Researcher: A tyrosine stands out in this site, at the end of a strand whose backbone is open to pairing. The target is a bacterial DUF4279 domain-containing protein, and the binder is a 91-residue minibinder.

Target: MAQLERSVATLRLMGDELVPEEVSRLLNAEPTSAHVKGPQFLSEPSGRIVTRNSGMWRLQATDSEPEDLNGQVSELLGRVTSDPSVWHELTARFRVDLFCGWFMGSGNEGVEILPSTMLALGQRGIRLSLDIYGPDTSDGDSSDEASPQG

Starting design: RFRIIIELLFKDDTLYITITYIIPEDGDDDIPPWPPYPDDDDNPFPFPVPPGYRPLTKSVSIDLRNVTLESLIKKLNKFFKFFEKVEKALQ

Predicted starting complex, target first:
């Protein structure tokens, strides 16, 4: 099993009626960032004025290099409540996911999602979202040396 | 040059699987940004798709209470056909 180069994981709750302070109280945790639906802001990456079309509550795990998705999920779930009734309410009201970025180090990599991780997410109704970026191809684009005979 | 989102949700004994490839529209060699654009509500996908890119998405659901080998293989074949479509689009 190939190992990914690094990983990032964020617990996210999203919804039009999301009130960040309510979610923080229910989860018994403070978010990394949060907002309500409606306000406008200037997006630095795009330079556009963007309207918050949904509320958001985000809690980001410590970045990991090499990848450690299972450890990041454990970190996040350990920082919030495990109360099943809270998760039932939140998943009924909001989209809830574990949004994870995987940055591959090579073209043939994989990662193991432990049974305990799958169970923990499934018991809470949390969607696992894996945003996978293929390897950096900057040298591959200019070199083609992966195919030279020489 | 490519970006793949895999989403898995288990709810009410049903497994929901969605796979999305974010591919360049016309040979654009730009690398998609990471992390995604901050909460860009002009993009209804759970995170932004950068300009010059487009998504290709396939979703299936599997009712685990009534799964048979045949039904599972049928669902997997849909993904294999989808992967072939994506591979051609990336070439």
């Amino acid at each position: 099993m190939a190992q990914l180069e690094r990983s990032v994981a964020t617990l996210r709750l999203m919804g039009d009626e999301l009130v960040p302070e309510e979610v923080s109280r229910l989860l018994n945790a403070e978010p990394t960032s949060a907002h309500v639906k409606g306000p406008q802001f200037l997006s630095e990456p795009s330079g556009r004025i963007v309207t918050r079309n949904s509320g958001m509550w985000r809690l980001q795990a410590t970045d990991s290099e090499p990848e450690d998705l299972n450890g990041q999920v454990s970190e996040l779930l350990g920082r919030v409540t495990s109360d099943p009734s809270v998760w039932h309410e939140l998943t009924a009201r909001f989209r809830v996911d574990l949004f994870c970025g995987w940055f591959m180090g090579s073209g043939n990599e994989g990662v193991e999602i432990l049974p305990s991780t799958m169970l923990a997410l499934g018991q809470r109704g949390i969607r696992l979202s894996l945003d996978i970026y293929g390897p950096d191809t900057s040298d591959g684009d200019s070199s083609d040396e992966a195919s030279p005979q020489g | 040059r490519f970006r793949i989102i895999i989403e898995l949700l288990f709810k009410d004994d049903t497994l929901y699987i969605t796979i999305t490839y974010i591919i360049p529209e016309d040979g654009d060699d730009d690398i998609p940004p990471w992390p995604p654009y901050p909460d860009d509500d002009d993009n209804p996908f759970p995170f932004p798709v950068p300009p010059g890119y487009r998504p290709l998405t396939k979703s299936v659901s599997i009712d685990l209470r009534n799964v048979t080998l045949e039904s599972l293989i049928k669902k997997l074949n849909k993904f294999f056909k989808f992967f072939e479509k994506v591979e051609k689009a990336l070439q």

How do they meet?

Modeller: Every structure and outcome here is computed by prediction, and none is measured in a lab. The binder's first strand pairs with the target's strand from L128 to Y133, that tyrosine. A long binder loop, rich in proline and aspartate, lays W34 on the target's sheet and continues toward its R48 and R52. Each mutant is compared with the working design, the best so far, which begins as the starting design.

Researcher: What happens with R3→F, E7→K, D41→S and P46→V?

Modeller: Predicted affinity falls sharply, and the mutant has no reliable placement. Binder R3 forms a salt bridge with the target's D131, and E7 with its R95 and R127. Phenylalanine removes a complementary charge and lysine reverses another, which may explain the loss, though the loop changes could contribute.

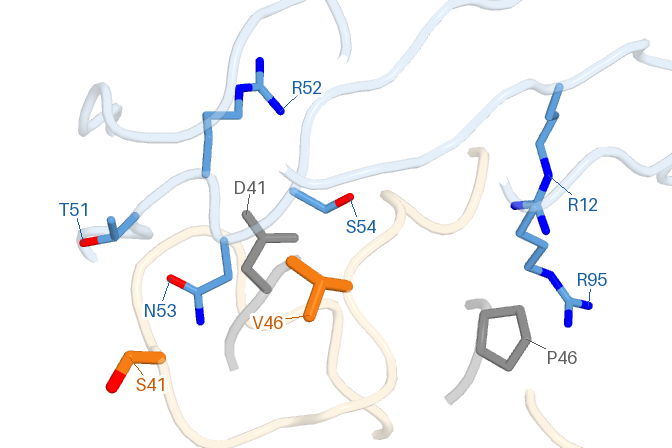
D41→S and P46→V, overlaid on the earlier pose near target R12, R52, N53 and R95, with old side chains gray, new ones orange and target residues blue. In every panel, a dashed line is a polar contact in that particular model; the text counts only contacts that most of the models share.

Researcher: And L9→I, D42→R and F47→W?

Modeller: This is expected to be a much weaker binder, with no trustworthy pose. Binder D42 pairs with the target's R48, which an arginine might repel. L9 and F47 rest on the target's R127 and F99, where a different shape may fit poorly.

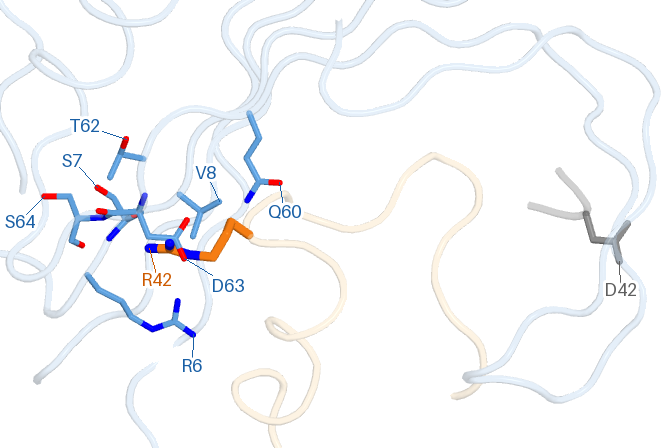
D42→R, overlaid on the earlier pose near target R6, Q60 and D63.

Researcher: How about I4→G, E7→N, D39→T and F47→V?

Modeller: Predicted affinity drops steeply, and the binding position is uncertain. Binder I4 hydrogen-bonds to the backbone of the target's I132, and flexible glycine may loosen that pairing. Asparagine lacks E7's charge, while the loop changes disturb residues lying on the target's M56 and F99.

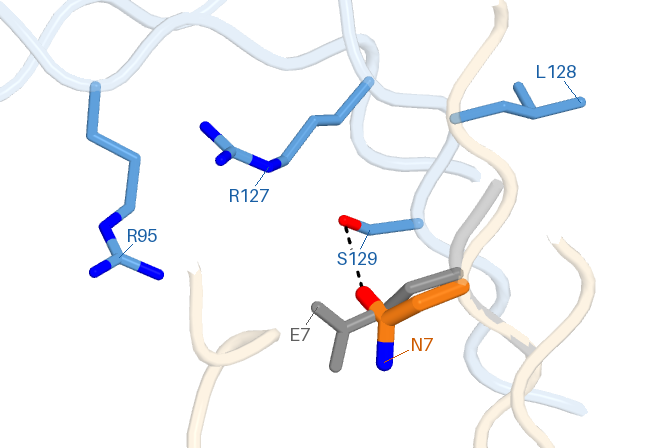
E7→N beside target R95, R127 and S129.

Researcher: What of E7→H, W34→V, D39→E and D41→H?

Modeller: A far weaker binder is expected, without a dependable pose. Binder W34 covers the target's V8, F99, G101, F103, D131 and Y133, a patch probably too broad for valine. Histidine also cannot supply E7's negative charge.

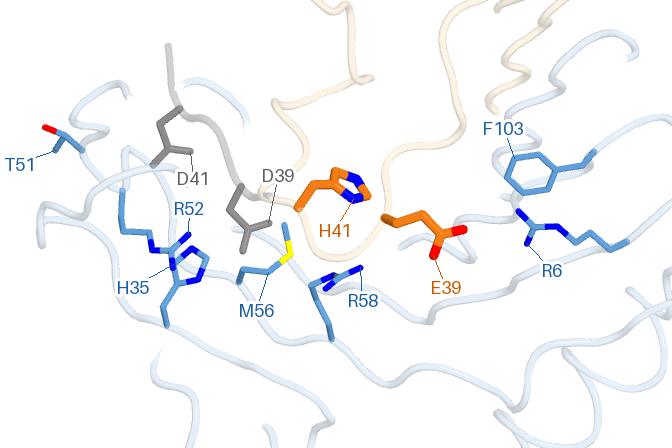
D41→H and D39→E, overlaid on the earlier pose near target H35, R52 and M56.

Researcher: Take F2→L, I6→L and D41→I.

Modeller: Predicted affinity holds about level, so the working design stays. The new leucines keep the backbone bonds to the target's G134 and L130, though packing on its G134 and I132 goes. The pose shifts, and binder residue 41 leaves the target's T51, R52 and N53 for its P45. Those original loop contacts seem dispensable.

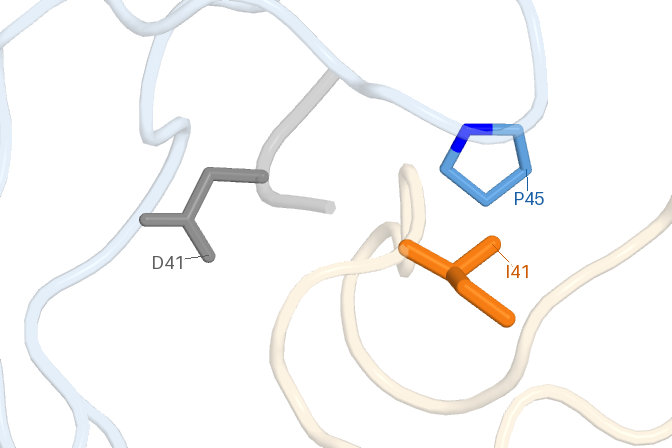
D41→I near target P45, with the old binder overlaid on the new pose.

Researcher: And I6→H, L9→M, F10→Y and D42→E?

Modeller: Here predicted affinity falls a long way, and no placement is convincing. Histidine puts a polar ring where binder I6 meets the target's hydrophobic I132, a plausible cost. But binder L9, against the target's R127, and F10, grazing its G122, also change, so the cause is unresolved.

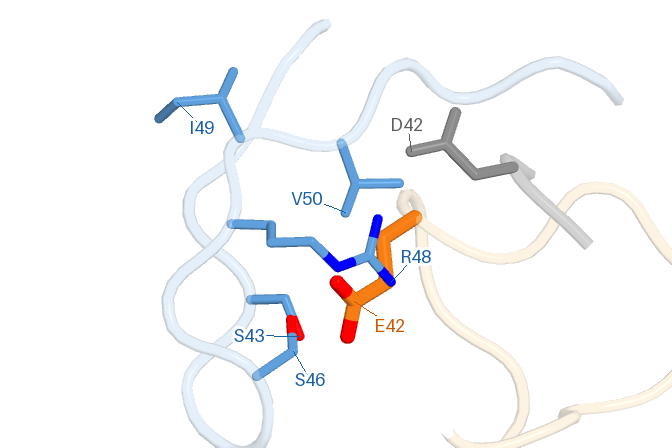
D42→E, overlaid on the earlier pose near target S43, R48 and V50.

Researcher: What do E7→A, F10→A and F47→Y do?

Modeller: The mutant is expected to be a much weaker binder and cannot be placed reliably. Alanine has neither the reach nor the charge to engage the target's R95 and R127. Tyrosine adds a hydroxyl where binder F47 meets the target's F99, which may also hurt.

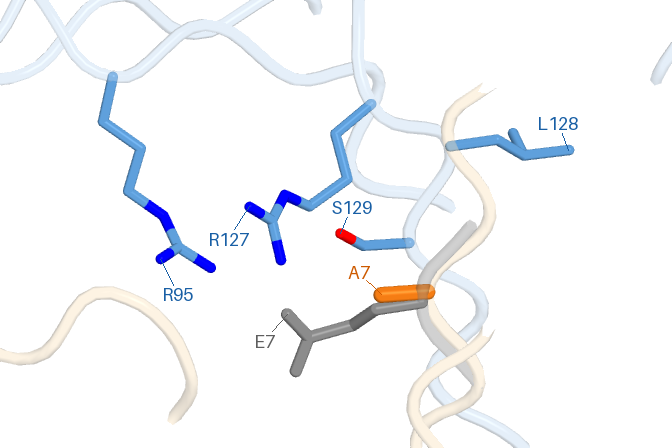
E7→A beside target R95, R127 and S129.

Researcher: Suppose we take Y37→L, D42→Y and P46→W.

Modeller: Predicted affinity is essentially unchanged, and nothing is carried forward. Binder W46 keeps the backbone bond to the target's R12 and adds packing on its M14, while L37 finds its P45. Binder residue 42 gives up the salt bridge to the target's R48, and contacts with its M56 and N53 are lost nearby. Gains and losses may cancel.

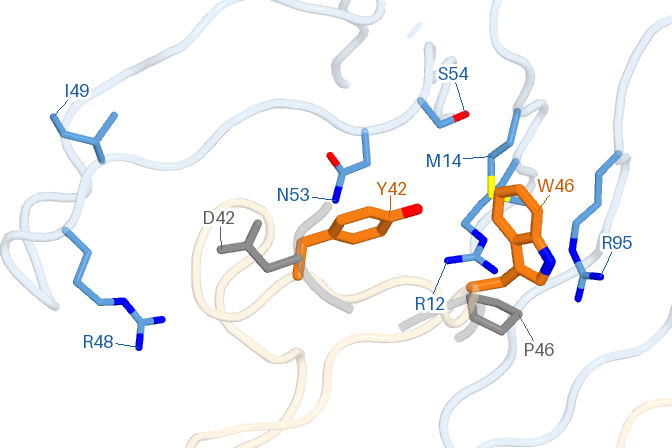
P46→W and D42→Y among target R12, M14, R48, N53 and R95.

Researcher: What about R1→G, W34→Y and P48→Y?

Modeller: Predicted affinity rises, and this becomes the working design with all three changes. The pose shifts: binder F2 gains the target's P135, and F45 gains its M14 and R95. Yet Y34 keeps only the target's Y133 from tryptophan's patch, G1 merely brushes the target, and Y48 makes no lasting contact. The contacts do not reveal which change helps.

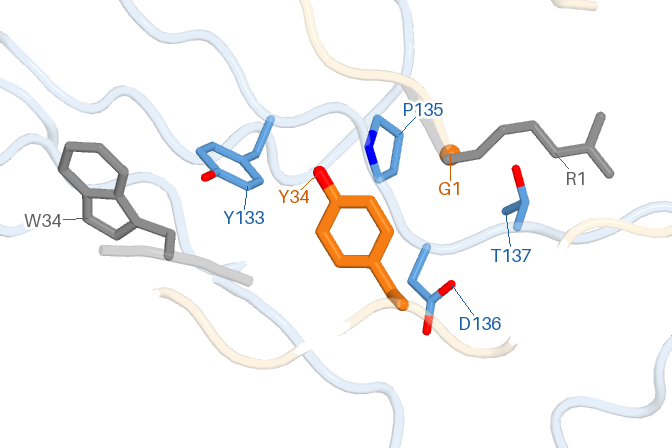
W34→Y and R1→G near target Y133, P135 and T137, with the old binder overlaid on the new pose.

Researcher: From there, I4→W, P38→L and D42→F?

Modeller: That one is expected to be a weaker binder. Binder W4 keeps its backbone bond and packs on the target's I132, and in the shifted pose binder Y37 reaches the target's F99 and G101. However, binder residue 42 loses packing on the target's F41 and a hydrogen bond to its S43. That loss, or tryptophan's bulk, may outweigh the gains.

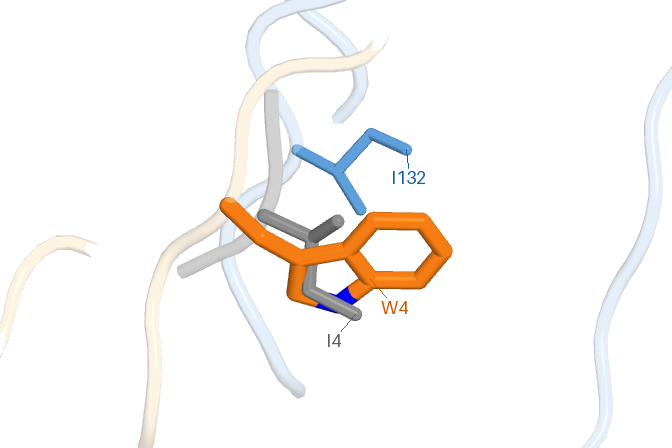
I4→W against target I132.

Researcher: And I6→M, E7→Q, P46→Q and Q91→K?

Modeller: Predicted affinity falls heavily, and the pose moves. Binder M6 keeps isoleucine's contacts, and K91 has no steady partner. Q7 resembles glutamate but is neutral, and it loses the salt bridge to the target's R95 and the packing on its R127. Binder Q46 also lets go of R95, so weaker engagement of that arginine is a likely cause.

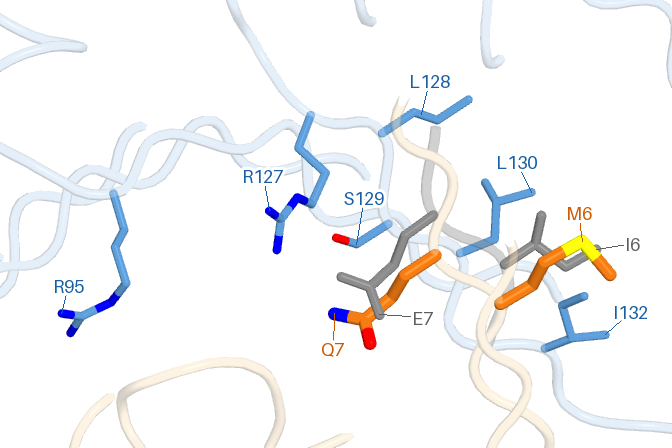
I6→M and E7→Q beside target R95, R127, S129 and I132.

Researcher: How do I4→V, Y37→D, D40→Q and A89→I fare?

Modeller: A stronger binder is expected, and all four changes enter the working design. Binder V4, well suited to a strand, keeps its backbone bond and packs on the target's I132. As the pose shifts, binder D37 and D39 form salt bridges with the target's R52, and Y34 gains its F99. These gains plausibly outweigh losing binder D40's bridge to the target's R58 and the recently gained packing by binder F2 and F45. Binder I89, in the helix, has no steady target contact.

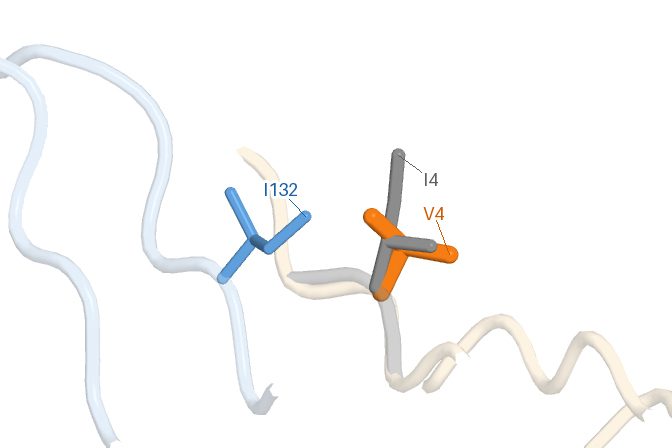
I4→V against target I132.

Researcher: What follows from R3→I, L8→M, L9→E and I31→A?

Modeller: Predicted affinity plunges, leaving no credible pose. Binder R3 pairs with the target's D131 and hydrogen-bonds to its Y133, and isoleucine can do neither. Alanine trims binder I31, which also leans on Y133. Glutamate might seem suited to the target's R127, beside binder L9, but no benefit shows in this combination.

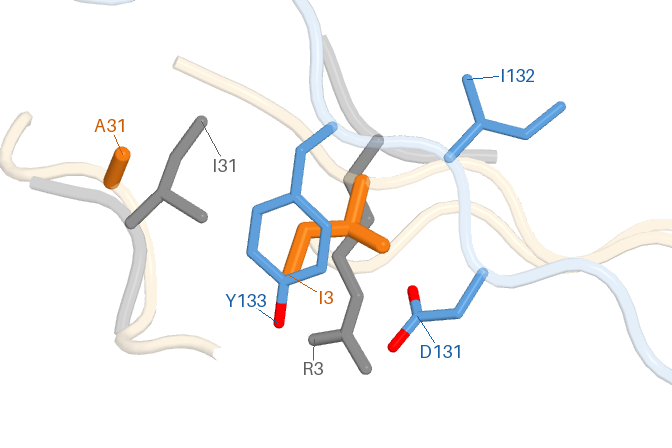
R3→I and I31→A beside target D131, I132 and Y133.

Researcher: And R3→L, L8→N, P38→F and D41→N?

Modeller: This mutant is expected to be a far weaker binder, and its placement is unclear. It removes the charges that pair binder R3 with the target's D131 and binder D41, in the current pose, with its R48. Asparagine, a poor strand former, may also unsettle binder L8's backbone bond to the target's L128.

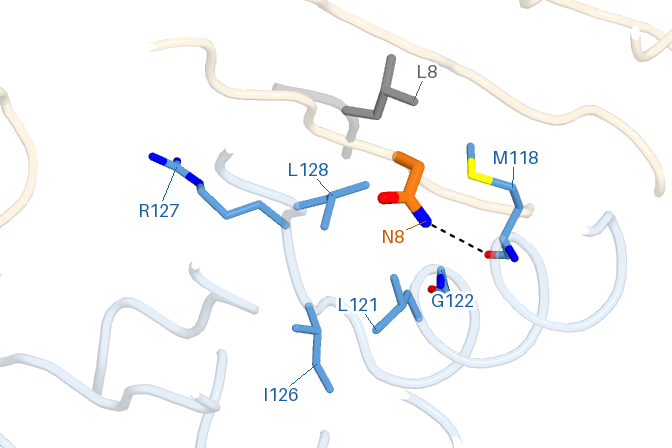
L8→N among target M118, G122, I126 and L128.

Researcher: What about R3→S, L9→Q, Y34→S and D39→L?

Modeller: There is a large fall in predicted affinity, with no settled pose. In the working design, binder Y34 now covers the patch tryptophan once did and hydrogen-bonds to the backbone of the target's F99 and G101. Serine is probably too small for that. Leucine cannot reproduce binder D39's polar bonds to the target's H35 and R52, and the arginine at binder position 3 is gone again.

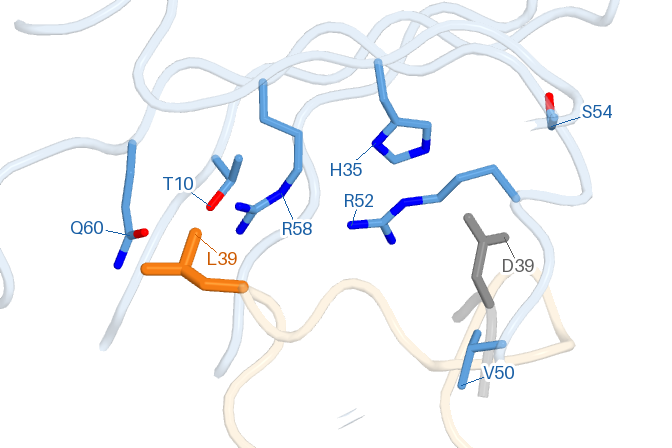
D39→L, overlaid on the earlier pose near target H35, R52 and R58.

Researcher: Consider F2→M, R3→V, I31→T and D39→N.

Modeller: Expect a much weaker binder, again without a reliable pose. Asparagine keeps binder D39's shape but not the charge that suits the target's R52. Valine and threonine alter the binder's hold on the target's Y133, and methionine replaces a ring lying on its M104. Their separate effects cannot be told apart.

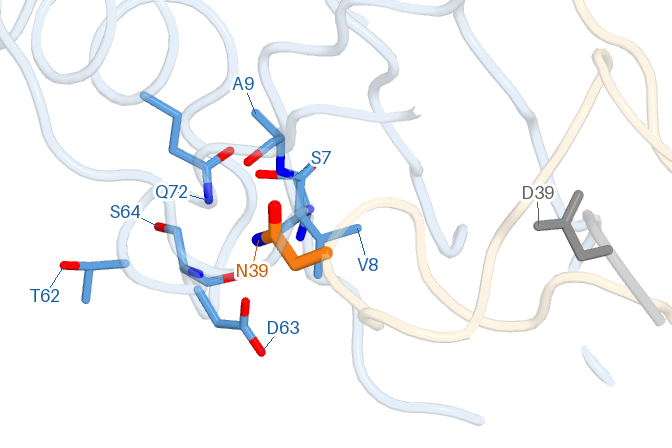
D39→N, overlaid on the earlier pose near target V8, T62 and D63.

Researcher: And I5→V, D13→G and I73→L?

Modeller: Predicted affinity stays about the same, and the working design is kept. Binder V5 packs on the target's D131 as isoleucine does, suggesting the extra carbon matters little. Binder positions 13 and 73 have no steady target contact before or after.

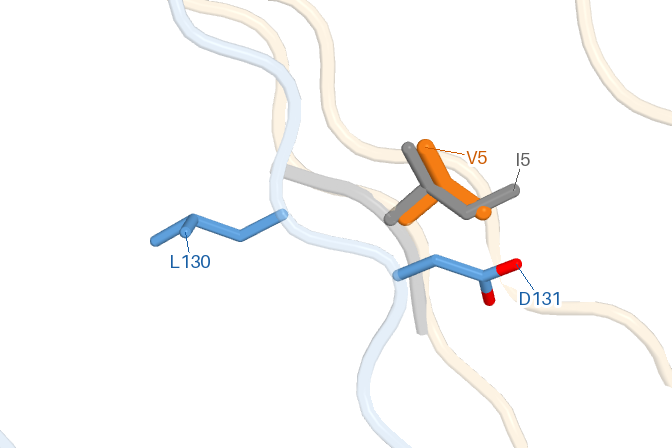
I5→V beside target L130 and D131.

Researcher: What do G1→E, E7→K and P32→V give?

Modeller: Predicted affinity falls markedly. Binder E1 brings a negative charge near the target's D136, while K7 loses the target's R95 and R127 and retains only its S129. The pose shifts, and binder Y34 comes off the target's V8, F99 and G101. Like charges at positions 1 and 7 are a plausible explanation.

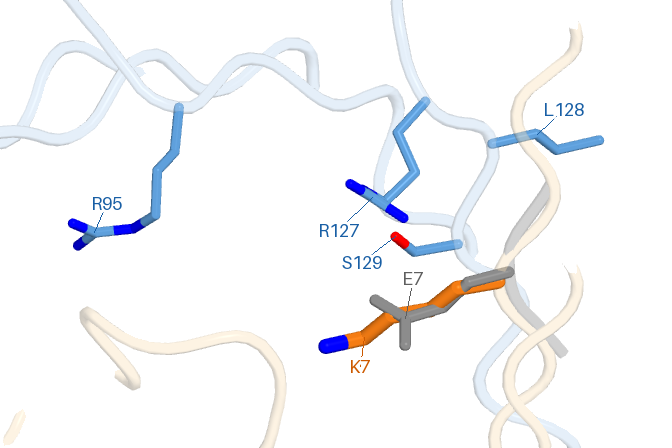
E7→K beside target R95, R127 and S129.

Researcher: Which design comes out best overall?

Modeller: The one carrying R1→G, I4→V, W34→Y, Y37→D, D40→Q, P48→Y and A89→I. It is expected to be a much stronger binder than the starting design, and its interface is predicted with confidence.

Final design: GFRVIIELLFKDDTLYITITYIIPEDGDDDIPPYPPDPDQDDNPFPFYVPPGYRPLTKSVSIDLRNVTLESLIKKLNKFFKFFEKVEKILQ

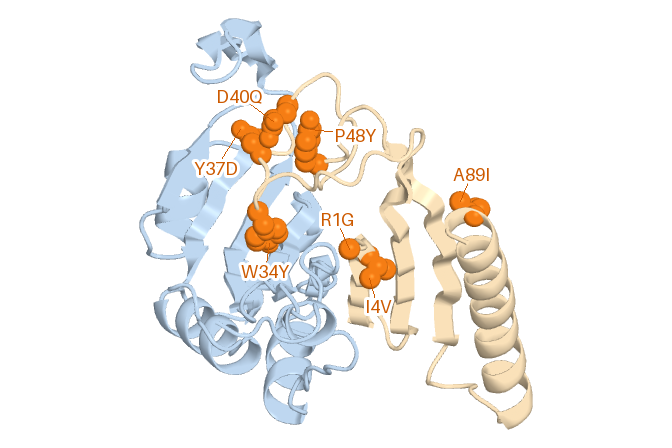
The final complex, with the target pale blue, the binder pale orange and side chains that differ from the start as orange spheres.

Researcher: So what does this target want from a binder?

Modeller: Changes always come in groups, so each preference is an inference. The predictions favor a strand whose positions 2, 4, 6 and 8 pair with the backbone of the target's G134, I132, L130 and L128, with hydrophobic side chains such as valine at 4 and isoleucine or leucine at 6. They favor binder R3 against the target's D131 and Y133, and E7 against its R95. Every mutant replacing either is predicted to bind far more weakly, as is every one replacing binder L9, D39 or F47.

In the binder's loop, they favor an aromatic at 34, tyrosine in the best design, over the target's V8, F99, G101 and F103, with I31 on its Y133 and F47 on its F99. Aspartates at binder 37, 39 and 41 complement the target's R52 and R48, while the backbone at binder 46 holds its R12. They argue against neutralizing binder R3, E7 or D39, shrinking the ring at 34, putting glycine or polar residues at 4, 6 or 8, and placing like charges beside the target's R95 or D136.